# Reshaping a nanobody against a DUF1330 domain-containing protein

The target, a DUF1330 domain-containing protein: MAAYVISEVEVRDIEAMERYRALAAGSIAQYGGRYLVRGGPAETVEGGPPAKTLIIVEFPSMARLREWYASPEYAQALDERWRALDRRLIFVEGAAPA

The starting nanobody: EVQLVESGGGLVQPGGSLRLSCAASGFTLSDYIMSWVRQAPGKGLEWVATIWHLDGYIDYVDSVKGRFTISRDNAKKSLYLQMNSLRAEDTAVYYCARIDTSPRGGYYRGQGTLVTVSS

The site is mostly helical. The target offers nonpolar surface at Y69, A70, P72, A75, L78, W82 and the strand residue F91, alongside charged R66 and E67. The nanobody meets it with its framework and three binding loops, CDR1 to CDR3. Numbering is sequential along each chain.

Every structure and outcome here comes from computation, not from measurement. Each trial makes one or more swaps in the parent, the best design so far.

## Trial 1: D59→R, T101→M, G105→E

Binder D59 lies near the like-charged target E67, T101 rests on target Y69, and G105 makes a backbone hydrogen bond to target R81. Is this variant predicted to be at least as good as the parent?

No, it falls far short and cannot be placed reliably on the target. Reversing the charge near E67 looks attractive, but its effect cannot be separated from the other swaps.

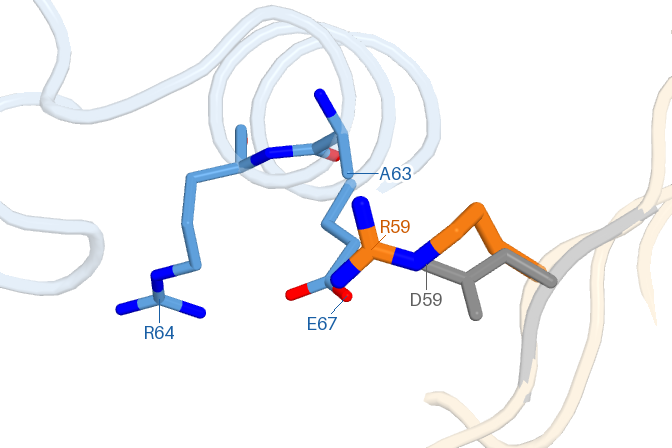
D59→R overlaid on the parent's pose, with the old side chain gray, the new one orange, and target A63, R64 and E67 blue. Here and below, any dashes link polar atoms that lie close in one sampled model; the text follows the consensus of the predictions, so the two can differ.

## Trial 2: D31→P

D31, in CDR1, has no lasting contact with the target. Is predicted binding better with proline, or not?

Better, yes, and the swap is kept. P31 makes no lasting contact either, so the interface offers no explanation. Proline restricts the backbone and may steady the loop.

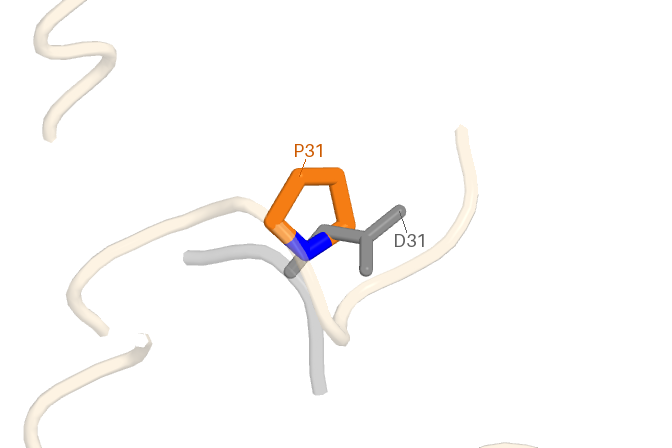
D31→P, with no target residue near enough to draw.

## Trial 3: L29→E, M34→D, T101→L

In CDR1, L29 and M34 do not engage the target, while T101 in CDR3 lies against target Y69. Are these swaps good or bad for modelled binding?

Good, and all three carry forward. L101 still meets target Y69, and binder I99 shifts from target A70 to L78. Two like-charge pairings disappear: binder D59 with target E67, and binder R104 with target R12. Leucine may suit the aromatic ring better, and repulsion may ease, but no single swap can take the credit.

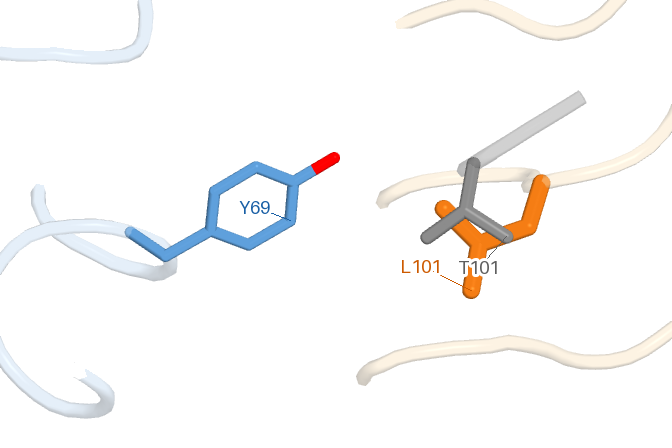
T101→L beside target Y69.

## Trial 4: Y57→Q, D59→M, Y107→M

Binder Y57 leans on target R66, D59 grazes target A63, and Y107 covers target A75. Is the variant expected to hold its own against the parent?

No, it does far worse, with no dependable binding arrangement. Trading two broad rings for flexible chains plausibly removes support in both CDR2 and CDR3, though M59 may contribute.

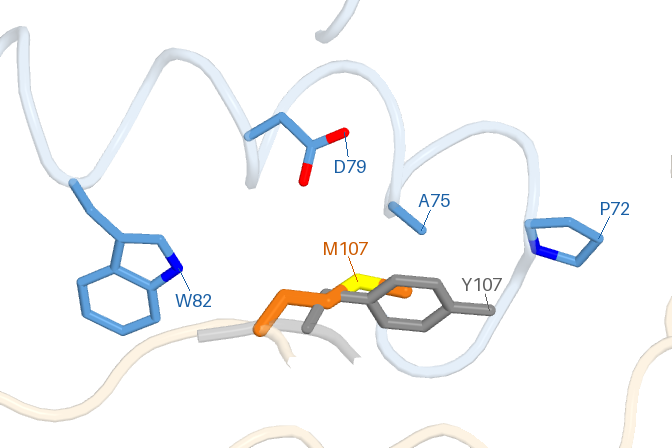
Y107→M with target P72, A75, D79 and W82.

## Trial 5: D55→F, Y57→A, Y107→Q

Binder D55 forms a salt bridge with target R66, Y57 lies against that same arginine, and Y107 meets target A75. Does predicted binding improve, or not?

It does not. It is far worse, and no convincing complex emerges. Removing a charge partner and a packing partner of R66 together is a likely cause, but the lost ring at binder position 107 could matter too.

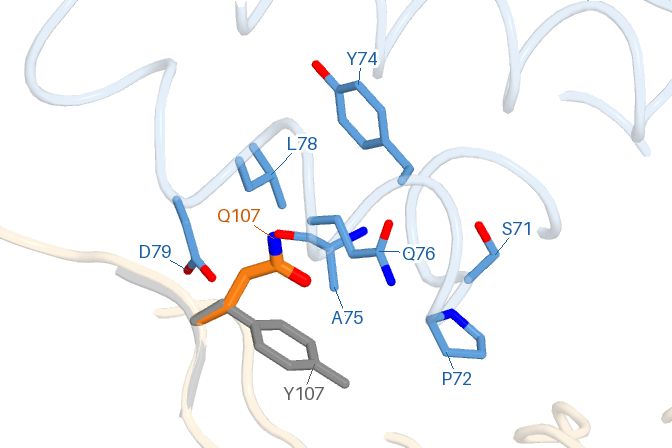
Y107→Q overlaid on the parent's pose, near target P72, A75, L78 and D79.

## Trial 6: I33→V

I33, in CDR1, presses against target Y69. Is a side chain one carbon smaller good or bad for computed binding?

Good, and V33 joins the parent. It only brushes target Y69 and A70. Less contact can be favorable: the smaller residue may let its neighbors settle more comfortably against the helix.

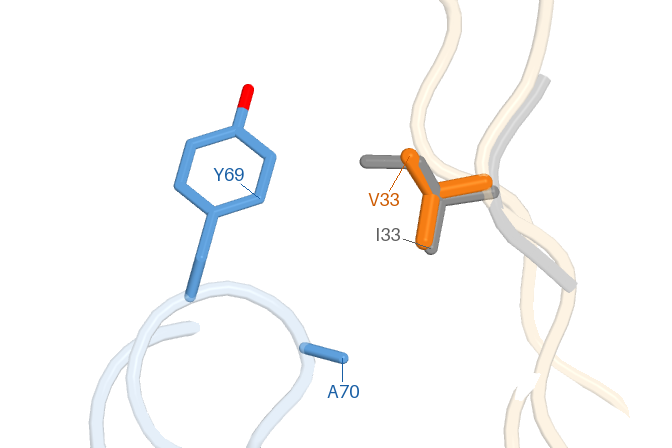
I33→V beside target Y69 and A70.

## Trial 7: H53→E, L54→Y, S102→G

In the parent, H53 and L54 of CDR2 and S102 of CDR3 all lack a consistent target contact. Does the variant reach the parent's predicted level?

Yes, and it surpasses it, becoming the new parent. Y54 lightly touches target R66, while E53 and G102 find no steady partner. Extra negative charge in the loop facing R66, or greater freedom in CDR3, might help, but the contacts do not settle the cause.

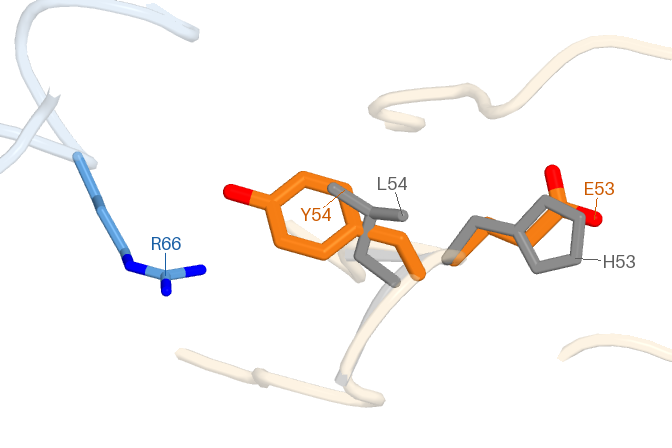
L54→Y and H53→E with target R66.

## Trial 8: S35→K, G105→R, G106→S

Binder S35 skims target A70, and the CDR3 glycines G105 and G106 skim target W82. Is modelled binding better after these swaps, or not?

No, it is far worse, and the nanobody sits differently. R105 hydrogen-bonds to the backbone of target Y69 and lies against A70 and A75, while K35 and S106 make no steady contact. The long, charged side chains may be incompatible with the parent's fit.

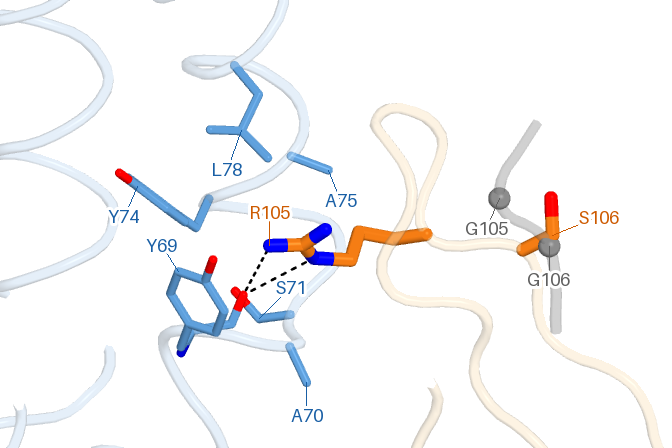
G105→R and G106→S near target Y69, A70 and A75, with the parent overlaid on the variant's pose.

## Trial 9: Y57→A, G105→V, G106→N

Binder Y57 supports target R66, while G105 and G106 sit at the edge of target W82. Is this combination good or bad for predicted binding?

Bad, by a wide margin. A57 scarcely reaches R66, V105 grazes target Y69 and R81, and N106 has no stable partner. Binder R104 gains packing against W82, apparently too little to offset losing the tyrosine ring, the glycines' flexibility, or both.

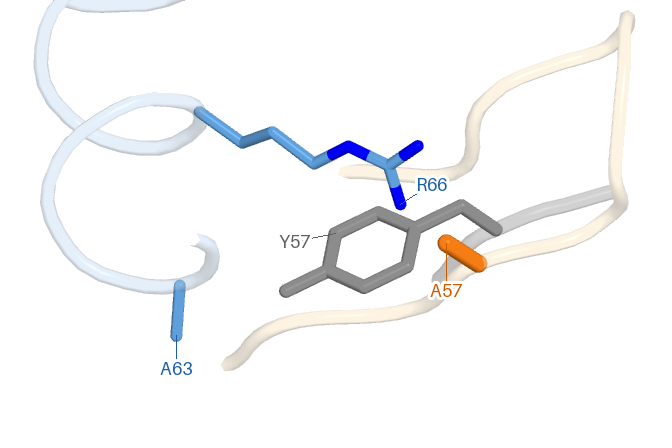
Y57→A with target A63 and R66.

## Trial 10: I99→P

I99, in CDR3, nestles against target Y69 and L78. With the parent as the bar, is the proline variant predicted to clear it?

No, it misses badly, and its position on the target is uncertain. Proline probably cannot reproduce isoleucine's nonpolar reach, and it may also distort the loop.

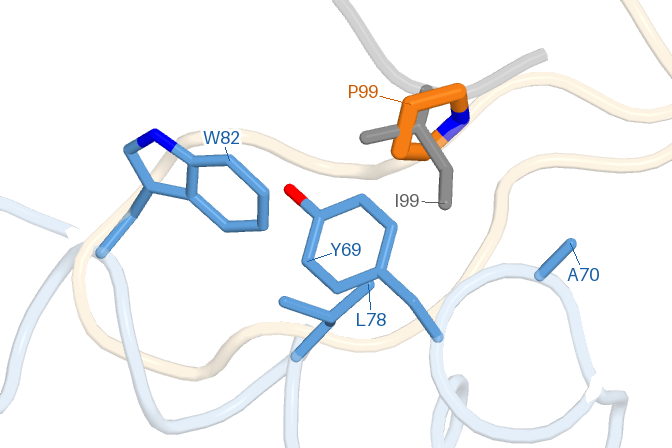
I99→P overlaid on the parent's pose, with target Y69, A70, L78 and W82.

## Trial 11: Y57→K, I99→K, R104→H

Binder Y57 contacts target R66, I99 contacts target Y69 and L78, and R104 just reaches target W82. Is binding expected to improve, or not?

It is expected to be far worse, and no reliable placement is found. One lysine would bring positive charge beside an arginine, and the other would bring it into a nonpolar patch. Either could be costly, and the part played by H104 is unresolved.

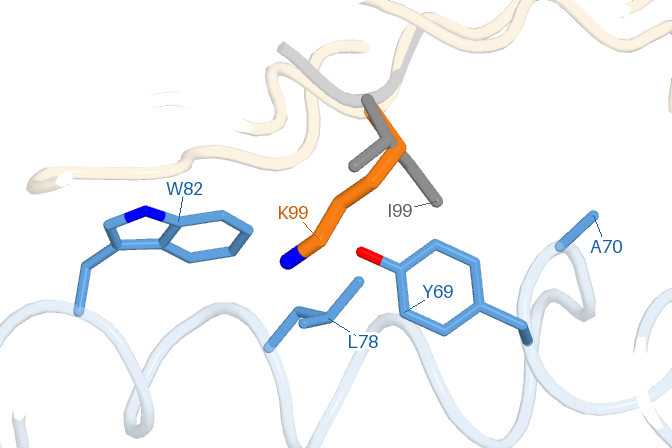
I99→K overlaid on the parent's pose, with target Y69, A70, L78 and W82.

## Trial 12: I99→R

Binder I99 offers a compact hydrocarbon surface to target Y69 and L78. Is arginine here good or bad for computed binding?

Very bad. R99 hydrogen-bonds to the target backbone at Y69, A70 and S71 and lies against Y69, A70 and L78. Binder W47 and Y57 gain contacts with target P72 and A63, respectively, but binder D59 again approaches target E67. The added contacts probably fail to repay that repulsion and the cost of shielding a charge from water.

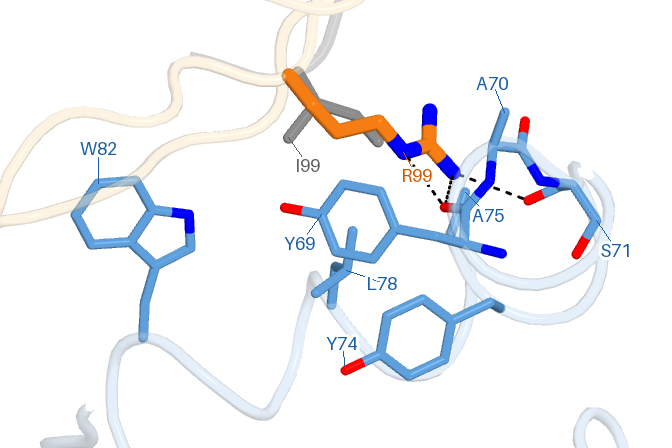
I99→R among target residues including Y69, A70, S71 and L78.

## Trial 13: V33→M

Binder V33 makes only glancing contact with target Y69 and A70. Does methionine at least match it in the prediction?

No, it falls far below. M33 packs against both residues, and binder W47 also gains contact with target A70. Together with the earlier advantage of valine over isoleucine, this suggests that space at position 33 is limited.

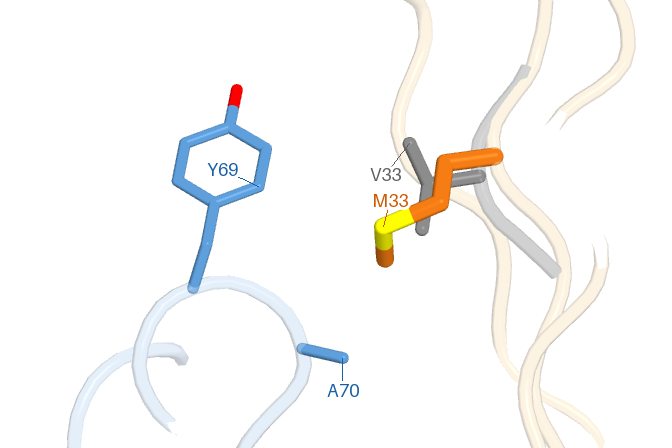
V33→M beside target Y69 and A70.

## Trial 14: W52→Y, G105→A, G106→S

W52, in CDR2, spans target R66, Y69 and F91, while binder G105 and G106 brush target W82. Is predicted binding better, or not?

Not better, but about the same, so the parent stays. Y52 keeps R66 and Y69, loses F91, and adds a hydrogen bond to the R66 backbone. A105 and S106 have no lasting contacts. The new bond may compensate for the smaller ring.

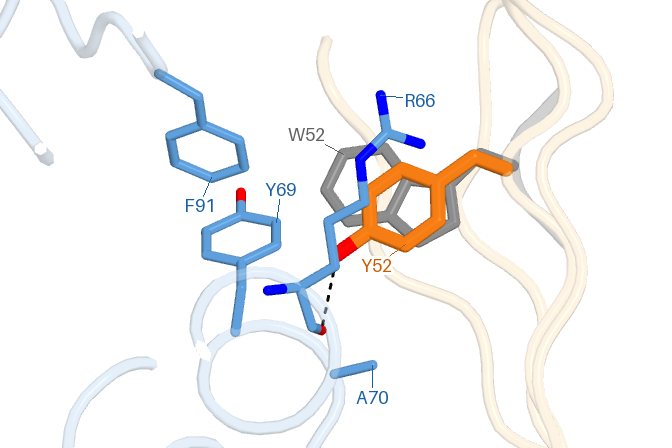
W52→Y with target R66, Y69, A70 and F91.

## Trial 15: T50→L

T50, in CDR2, sits against target A70. Is leucine good or bad for modelled binding?

Bad, so threonine stays. L50 touches target E67 as well as A70, binder Y57 gains target A63, and binder D59 comes close to E67. The larger side chain may shift the interface enough to bring the two acids together.

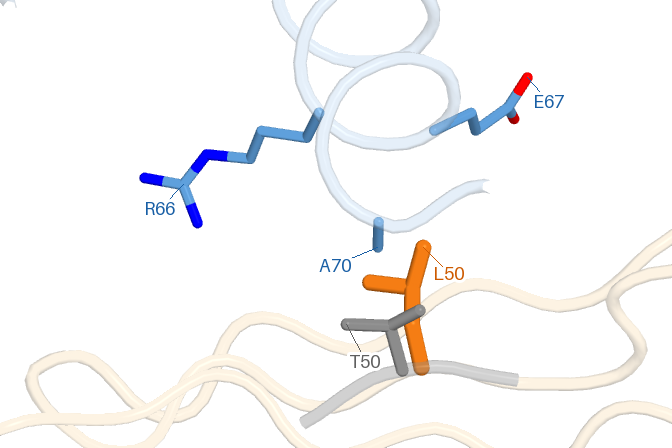
T50→L with target R66, E67 and A70.

## Trial 16: Y54→L

Binder Y54 grazes target R66, and this swap restores the original leucine. Is the variant predicted to be at least as good as the parent?

Yes, it roughly matches it, though the parent is retained. L54 has no steady target contact. The tyrosine therefore seems dispensable, hinting that the gain in trial 7 owes more to E53, G102 or both.

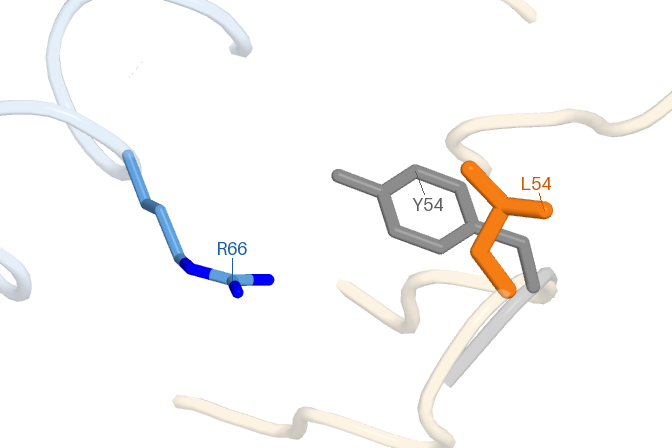
Y54→L beside target R66.

## The resulting design

The best design overall comes from trial 7: EVQLVESGGGLVQPGGSLRLSCAASGFTESPYVDSWVRQAPGKGLEWVATIWEYDGYIDYVDSVKGRFTISRDNAKKSLYLQMNSLRAEDTAVYYCARIDLGPRGGYYRGQGTLVTVSS

It carries L29→E, D31→P, I33→V, M34→D, H53→E, L54→Y, T101→L and S102→G. Its predicted binding is far better than that of the starting nanobody, with moderate confidence in the modelled interface.

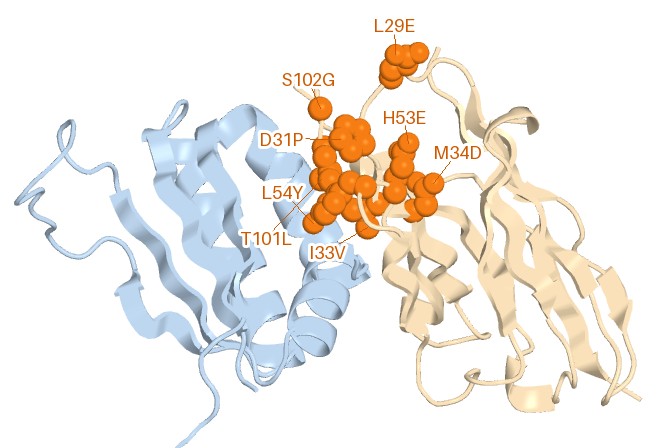
The whole final complex, with the target pale blue, the binder pale orange, and side chains that differ from the start as orange spheres.

## What this target wants from a binder

Around target R66, the predictions favor an acid at binder position 55 and aromatic rings at 52 and 57. Tyrosine appears tolerated at 52. Every variant lacking Y57 fares far worse, although each also carries other swaps.

At target Y69 and L78, they favor aliphatic side chains, with binder I99 meeting both and L101 meeting Y69. Near target A70, modest size is preferred, as in binder V33 and T50. Binder Y107 covers target A75. The framework, never varied here, completes the interface with V37 and L45 on target P72 and W47 on target E67.

The predictions argue against charge or proline at binder position 99, extra bulk at 33 or 50, and, more tentatively, large residues at 105 or fits that push binder D59 toward target E67. They favor a comfortable fit against these helices over simply adding contacts.